# Mutating a minibinder against an RTX toxin-activating lysine-acyltransferase

The target is an RTX toxin-activating lysine-acyltransferase from Enterobacterales.

Target sequence: MSLIKESCNGKDDFSDHEKLGFAVSCMLMNNNYSFYHIKTLQYWTLEAIGQKQFKILFDYLDRPLGYITWAYLREDTLHRLIHDPHYCLHISEWNEGGIMCILDFCCRPGSAVYCLDYFKGVTPFANVEKMVWQSKRSGRLMTRKNRMQRK

Starting binder: QNLTLAEVKRKARKQYGKRAVSPEGKELFAAMENATTAAEATDAWQQLDDYFVDKILAGEEEQAQQ

Computed backbone of the complex, before any changes:
Amino acid sequence: MSLIKESCNGKDDFSDHEKLGFAVSCMLMNNNYSFYHIKTLQYWTLEAIGQKQFKILFDYLDRPLGYITWAYLREDTLHRLIHDPHYCLHISEWNEGGIMCILDFCCRPGSAVYCLDYFKGVTPFANVEKMVWQSKRSGRLMTRKNRMQRK
Amino acid sequence: QNLTLAEVKRKARKQYGKRAVSPEGKELFAAMENATTAAEATDAWQQLDDYFVDKILAGEEEQAQQ
């Protein structure tokens, strides 16, 4: 992948609705999102955008490539999120604790490595000591062992 | 985007051919190589993505630097 960027047509100051449209464009390319409910966009995607805990990437042709969302959770909130499939974060819970949790990562098939290599190098991910996420493969809670990639 | 079977395999080989060195990674890569339809190959390619997401986020390098 020769160029991955946060801008599209030289612009990087998108409105919330533009960001939502880009996120949906990524979802439309990804079979993991084939049965995504429209209300999930309201509760998770648009909320992450409103909290400014959303990043979108474009390829060199200005096409949406992938996005990532995250929250800063208390341990008890994280536990509920992992063990209750119907749990939705209240607006007050998105920045309530110190555990960085990746809530969603969606990309064009085949682009995951390129997108994550980009995200690891930028704020806030570059300086994270502890990060958690739920594996899409196993469903298990995963934790990064230190603030930097293992050498 | 509707890539052909051959196009999916070519791209997946370029991306993951040297990265799939663990037993699980090799199994997923073999599923991609053994696919007989574009839809089947794309699904396998997506499973490779999901596998490597966990590796990258955990800070685990997928290939020895040789």
């Amino acid at each position: 992948m020769s160029l991955i960027k946060e801008s599209c047509n030289g612009k990087d100051d998108f409105s919330d609705h533009e960001k939502l449209g880009f996120a949906v464009s990524c979802m439309l390319m990804n079979n993991n999102y084939s049965f995504y409910h429209i209300k999930t966009l309201q509760y998770w995607t648009l909320e992450a955008i409103g909290q400014k805990q959303f990043k979108i990437l474009f390829d060199y042709l200005d096409r949406p490539l992938g996005y990532i969302t995250w929250a800063y959770l208390r341990e008890d909130t994280l536990h509920r999120l992992i063990h209750d499939p119907h749990y939705c974060l209240h607006i007050s819970e998105w920045n309530e604790g110190g555990i960085m949790c990746i809530l969603d990562f969606c990309c064009r098939p085949g682009s995951a490595v390129y997108c994550l290599d980009y995200f690891k190098g930028v704020t806030p991910f570059a300086n994270v000591e502890k990060m958690v996420w739920q594996s899409k493969r196993s469903g298990r809670l995963m934790t990064r062992k230190n603030r930097m990639q293992r050498k | 985007q509707n890539l052909t079977l051959a196009e999916v395999k070519r791209k997946a080989r370029k991306q993951y051919g040297k990265r799939a060195v663990s037993p699980e990674g090799k199994e997923l890569f073999a599923a991609m190589e053994n696919a007989t339809t574009a839809a089947e190959a794309t699904d396998a390619w997506q499973q490779l993505d999901d596998y490597f997401v966990d590796k990258i986020l955990a800070g685990e390098e997928e290939q020895a630097q040789q």

All structures and outcomes here are computed predictions, not experimental measurements.

## D54N

Is predicted binding impaired by D54N?

Result: Yes, impaired. On binder helix 3, Asn54 keeps the aspartate's hydrogen bonds to target Trp133 and Ser135 but rests against Met142 instead of Ser135. Binder Ile56 also loses target Lys120. Removing a negative charge near target Arg137 may cost something in this setting. The starting design remains the incumbent.

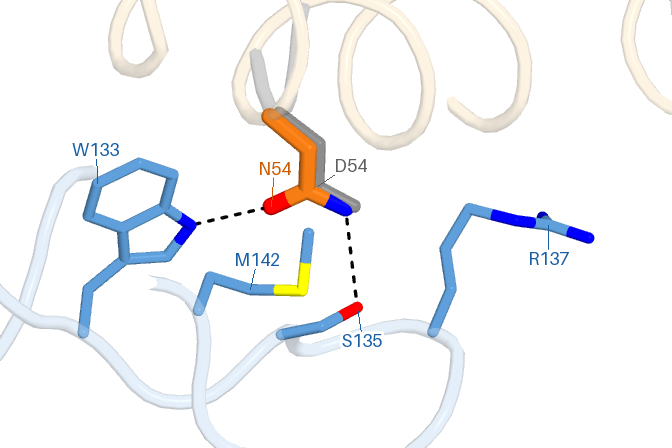
D54N near target Trp133, Ser135, Arg137 and Met142, with the old side chain gray, the new one orange and target residues blue. Here and below, any dashes link polar atoms that lie close in one sampled model; the description keeps to bonds found in a majority of the models.

## R19L+D49L+F52L

Is R19L+D49L+F52L favourable or unfavourable for predicted binding?

Result: Unfavourable. Binder Asp49 hydrogen-bonds to the backbone of target Gly110, which leucine's hydrocarbon side chain cannot do. Leu19 grazes target Val113 as arginine does, while Leu52 loses that light contact. The missing hydrogen bond is a plausible cause, though it is not isolated.

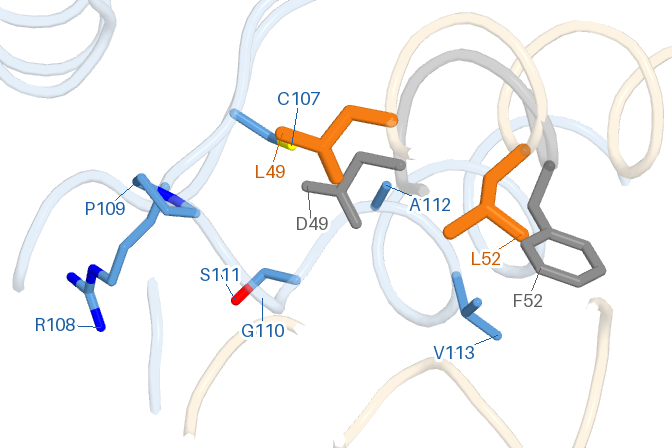
D49L and F52L beside target Pro109, Gly110, Ala112 and Val113.

## A30D+L48M+A64P

Following A30D+L48M+A64P, how does modelled binding compare with the incumbent's?

Result: It is comparable. None of these binder positions holds a steady contact before or after, which probably explains the tolerance. The incumbent stays.

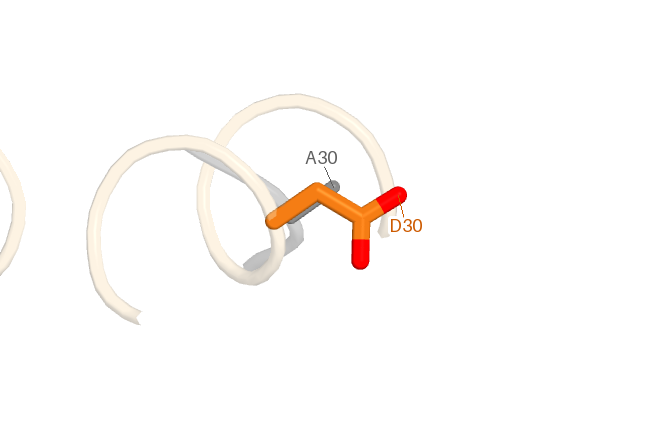
A30D, with no target residue close enough to draw.

## E24R+L28D+Q46S

Does E24R+L28D+Q46S retain less predicted affinity than the incumbent?

Result: No, about the same. On binder helix 2, Arg24 replaces a salt bridge to target Arg137 with a like-charge encounter, but Asp28 forms a new bridge to that arginine, perhaps compensating. Binder position 46 trades target Asn32 for Pro109. The variant is set aside.

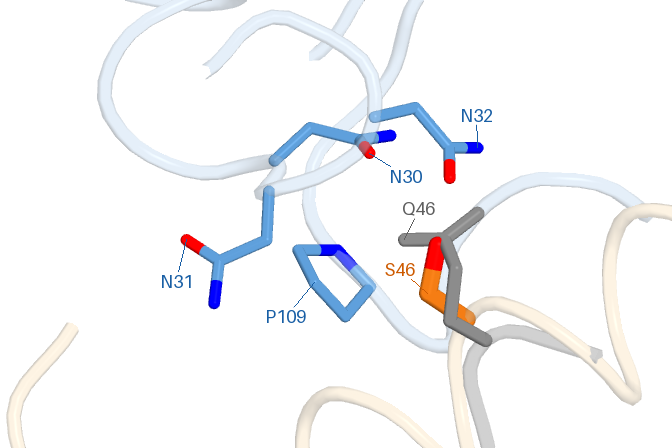
Q46S near target Asn30, Asn31, Asn32 and Pro109.

## I56L

How does I56L compare with the incumbent in expected affinity?

Result: It matches closely. Leucine, an isomer of isoleucine, covers the same target residues: Val113, Leu116 and Lys120. Either hydrophobic shape seems to fit, and the binder keeps Ile56.

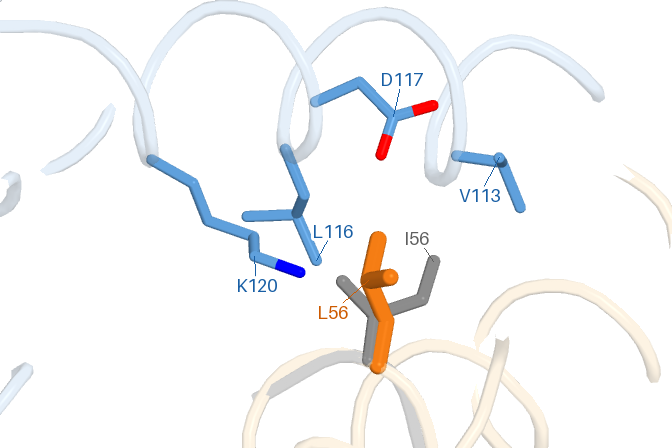
I56L against target Val113, Leu116, Asp117 and Lys120.

## Q47R

Does Q47R impair modelled binding?

Result: No, it is preserved. Binder Gln47 only brushes target Arg137, and its replacement finds no lasting partner, so little appears to be at stake. The incumbent is unchanged.

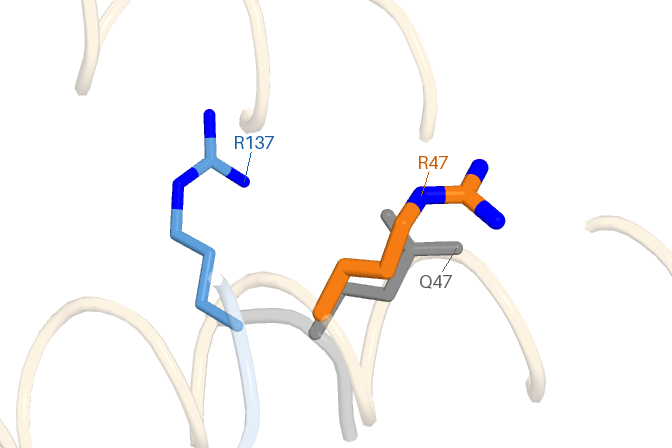
Q47R near target Arg137.

## P23S+F29Y

Is P23S+F29Y predicted to be favourable or unfavourable?

Result: Neither; it looks neutral and is not adopted. Both sites on binder helix 2 lack steady target contacts with either side chain. Binder Ile56 loses target Lys120, here without evident cost.

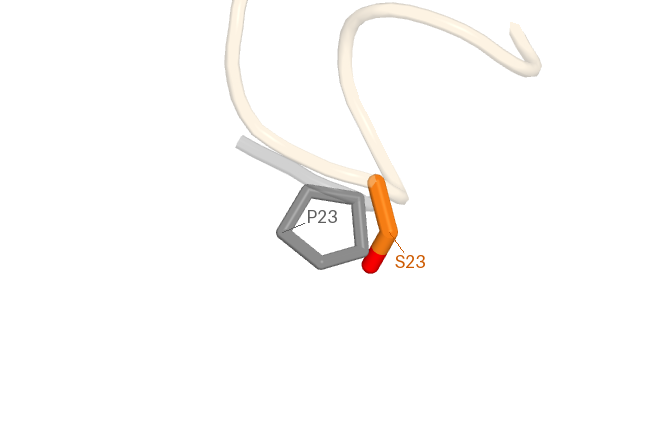
P23S, with no target residue within drawing range.

## Y16I+D54Q

After Y16I+D54Q, how is the binder expected to compare with the incumbent?

Result: It binds far worse in the prediction, and cannot be placed reliably on the target. In the incumbent, Tyr16 on helix 1 lies against target Val113, and Asp54 hydrogen-bonds to target Trp133 and Ser135. Losing the ring or lengthening the polar side chain could each be responsible.

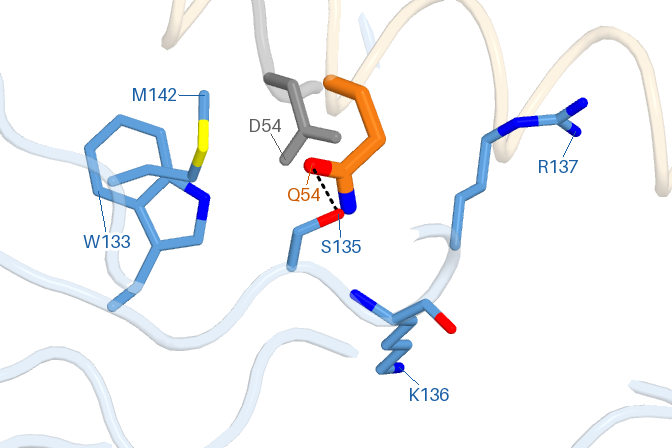
D54Q with target Trp133, Ser135, Lys136, Arg137 and Met142.

## Q15D+D43N+V53A

Does Q15D+D43N+V53A hold less predicted affinity than the incumbent?

Result: No, it holds more, and becomes the incumbent. Binder Asp15 still touches target Gly110 but gives up the glutamine's hydrogen bond. Ala53 makes lighter contact than valine does with target Phe105 and Leu116, and position 43 stays off the interface.

The gains lie elsewhere: binder Gln46 and Asp49 form hydrogen bonds to the backbones of target Asn31 and Ala112, respectively, although binder Asp50 loses its bond to target Asn32. Smaller side chains may let helix 3 settle differently, but no single mutation can be credited.

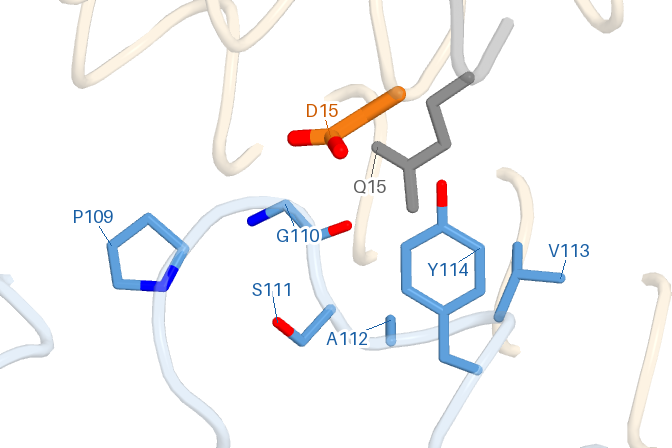
Q15D beside target Pro109, Gly110, Val113 and Tyr114.

## D49A+I56V+L57E

How does the predicted affinity of D49A+I56V+L57E measure up to the incumbent's?

Result: It falls far short, with no trustworthy binding arrangement. Alanine cannot make binder Asp49's hydrogen bonds, and valine shortens position 56. Glutamate puts a charge where binder Leu57 meets the hydrophobic target residues Ile102, Leu116, Met131 and Trp133. Any of these could contribute.

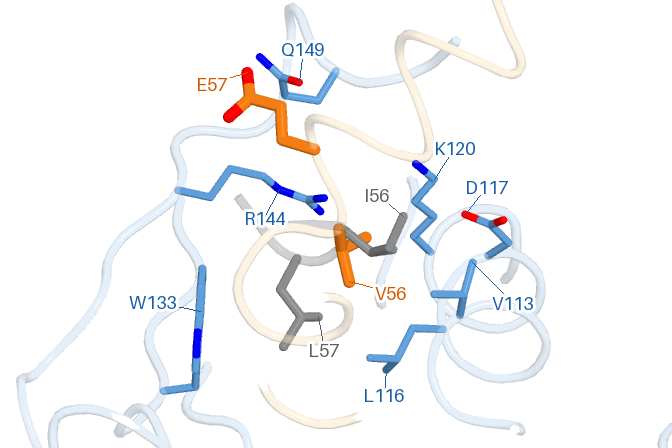
L57E and I56V, laid onto the incumbent's pose, near target Val113, Leu116, Lys120 and Trp133.

## D15Y

Is binding expected to suffer from D15Y?

Result: Yes, severely. Binder Tyr15 keeps target Gly110 and adds Tyr114, yet the recently gained backbone hydrogen bonds from binder Gln46 and Asp49 disappear. The substitution seems to disturb the neighbouring polar network, which an extra contact does not repay.

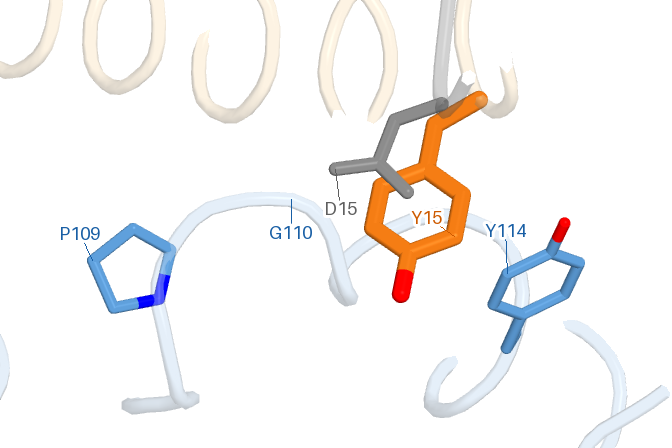
D15Y beside target Pro109, Gly110 and Tyr114.

## Y16L+Q46L

Does the prediction rate Y16L+Q46L as favourable or unfavourable?

Result: Strongly unfavourable. Binder Leu46 still touches target Pro109 but cannot reproduce the glutamine's hydrogen bonds to Asn30 and Asn31. Binder position 16 shifts from target Gly110 to Val113, and a new salt bridge from binder Arg19 to target Asp117 does not rescue the variant. Both variants lacking binder Tyr16 fare badly, though neither isolates it.

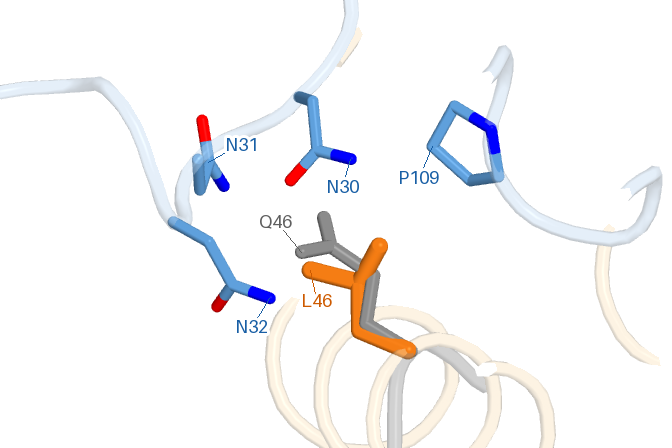
Q46L near target Asn30, Asn31, Asn32 and Pro109.

## D54E+I56D+A58L

Following D54E+I56D+A58L, how does computed binding compare with the incumbent's?

Result: It is much worse. Binder Glu54 retains the hydrogen bonds to target Trp133 and Ser135, and Leu58 adds target Met142. Asp56, however, keeps target Val113 while losing Leu116, Asp117 and Lys120. A carboxylate on this largely hydrophobic patch, near an acidic residue, is the likeliest cause, though not a proven one.

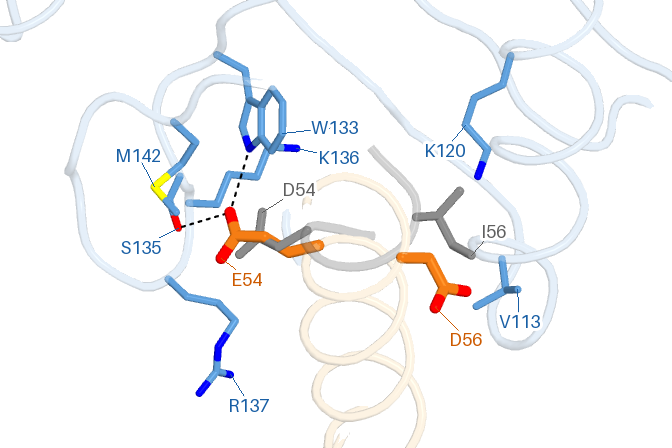
D54E and I56D with target Val113, Lys120, Trp133 and Ser135.

## D54N

Does D54N, now made in the Q15D+D43N+V53A background, retain less predicted affinity than the incumbent?

Result: No, about the same. Binder Asn54 again preserves the bonds to target Trp133 and Ser135. This time binder Gln47 gains a hydrogen bond to target Arg137, while binder Tyr51 loses touch with it. The value of the charge apparently depends on its surroundings. Asp54 stays.

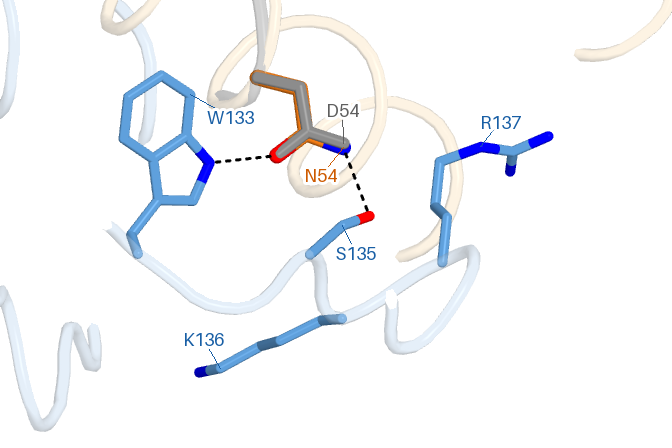
D54N near target Trp133, Ser135, Lys136 and Arg137.

## D15A+G59K

How does D15A+G59K compare with the incumbent in modelled affinity?

Result: It falls well short. Binder Ala15 still meets target Gly110, but binder Gln46 loses its hold on target Asn30, Asn31 and Pro109. Lys59 brings a positive charge near target Lys120 and Arg144. Repulsion may contribute, while the disruption at Gln46 echoes D15Y and hints that Asp15 supports that network.

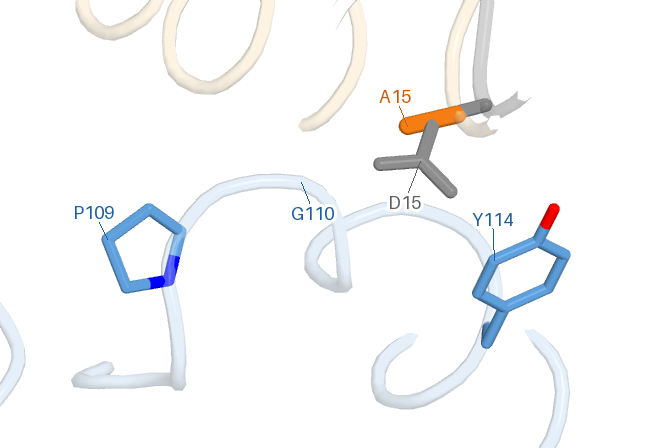
D15A beside target Pro109, Gly110 and Tyr114.

## G25S+E60M

Is computed binding impaired by G25S+E60M?

Result: Not at all; it is enhanced, and this variant becomes the incumbent. Binder Glu60 has no steady partner, whereas Met60 lies against target Arg144, whose bond to the backbone of binder Leu57 is lost. Methionine may suit the hydrocarbon stem of arginine. Ser25 makes no contact but could steady binder helix 2, so the credit cannot be assigned.

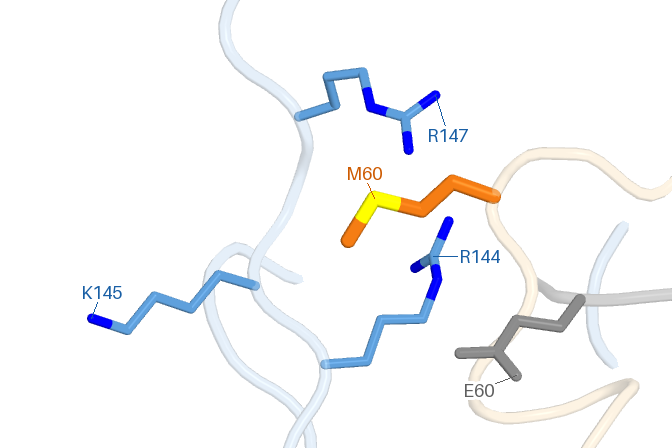
E60M, with the old binder laid onto the new pose, near target Arg144, Lys145 and Arg147.

## D15P+Y51T+A58E

Is D15P+Y51T+A58E favourable or unfavourable for expected binding?

Result: Very unfavourable. Binder Pro15 adds target Tyr114, Thr51 hydrogen-bonds to target Arg137, and Glu58 adds target Met142, while binder Leu28 loses Arg137. These contacts do not explain the drop. Proline may distort binder helix 1, and every variant replacing Asp15 does poorly.

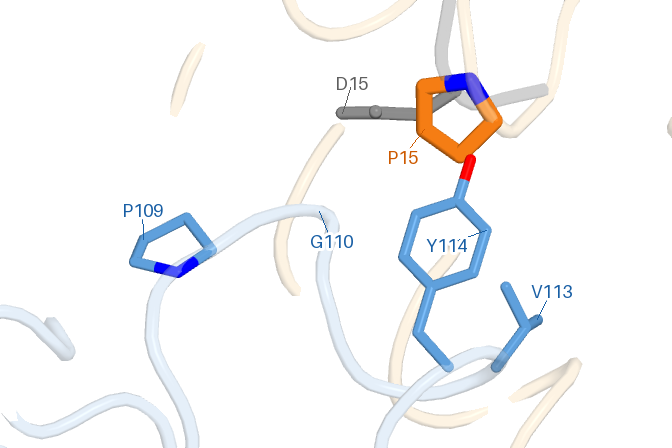
D15P beside target Pro109, Gly110, Val113 and Tyr114.

## G59Q

Following G59Q, how does predicted binding compare with the incumbent's?

Result: It is better, and the mutation is kept. Binder Gln59 only skims target Lys120, but binder Gln46, Ala53 and Met60 gain contact with target Asn30, Phe105 and Phe125, respectively. Binder Asp54 and Leu57 lose some packing. Glutamine favours helices more than glycine does and may stiffen helix 3 without adding lysine's charge.

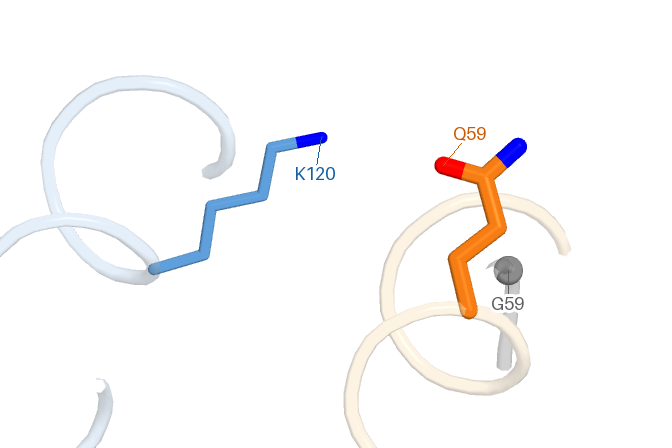
G59Q near target Lys120.

## What this target wants from a binder

The best design carries Q15D+G25S+D43N+V53A+G59Q+E60M. It is predicted to bind far better than the starting design, with a confidently modelled interface.

Final binder: QNLTLAEVKRKARKDYGKRAVSPESKELFAAMENATTAAEATNAWQQLDDYFADKILAQMEEQAQQ

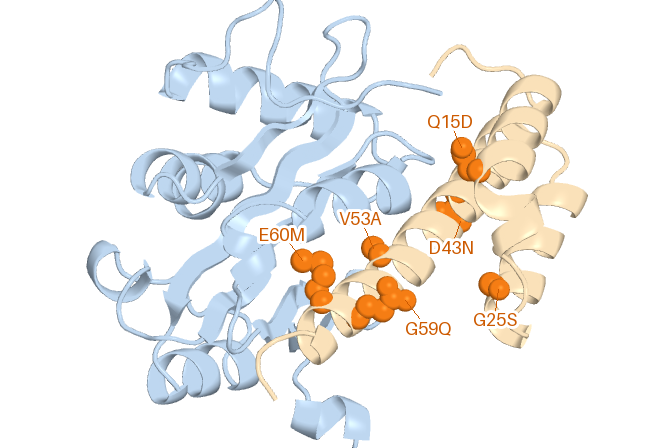
The final complex, with the target pale blue, the binder pale orange and the side chains that differ from the start as orange spheres.

The predictions favor an interface carried by binder helix 3. Its polar side chains should match the target's hydrogen-bonding groups: Gln46 for target Asn30 and Asn31, Asp49 for the backbone from Gly110 to Ala112, Asp50 for Asn32, and Asp54 for Trp133 and Ser135.

Hydrophobic side chains are favored further along: isoleucine or leucine at 56 for target Val113 and Leu116, Leu57 for Leu116, Met131 and Trp133, and Met60 for Phe125 and Met131. A small alanine fits at 53, and glutamine beats glycine at 59. Binder Glu24, Glu61 and Glu62 supply acidic partners for the target's Arg137, Arg144 and Arg147.

On helix 1, the predictions favor keeping Asp15 and Tyr16. They argue against charges at 56 or 57 and nonpolar replacements at 46 or 49, although those changes appear only in combinations. Added contacts are not expected to help when they cost the hydrogen bonds that seat the binder.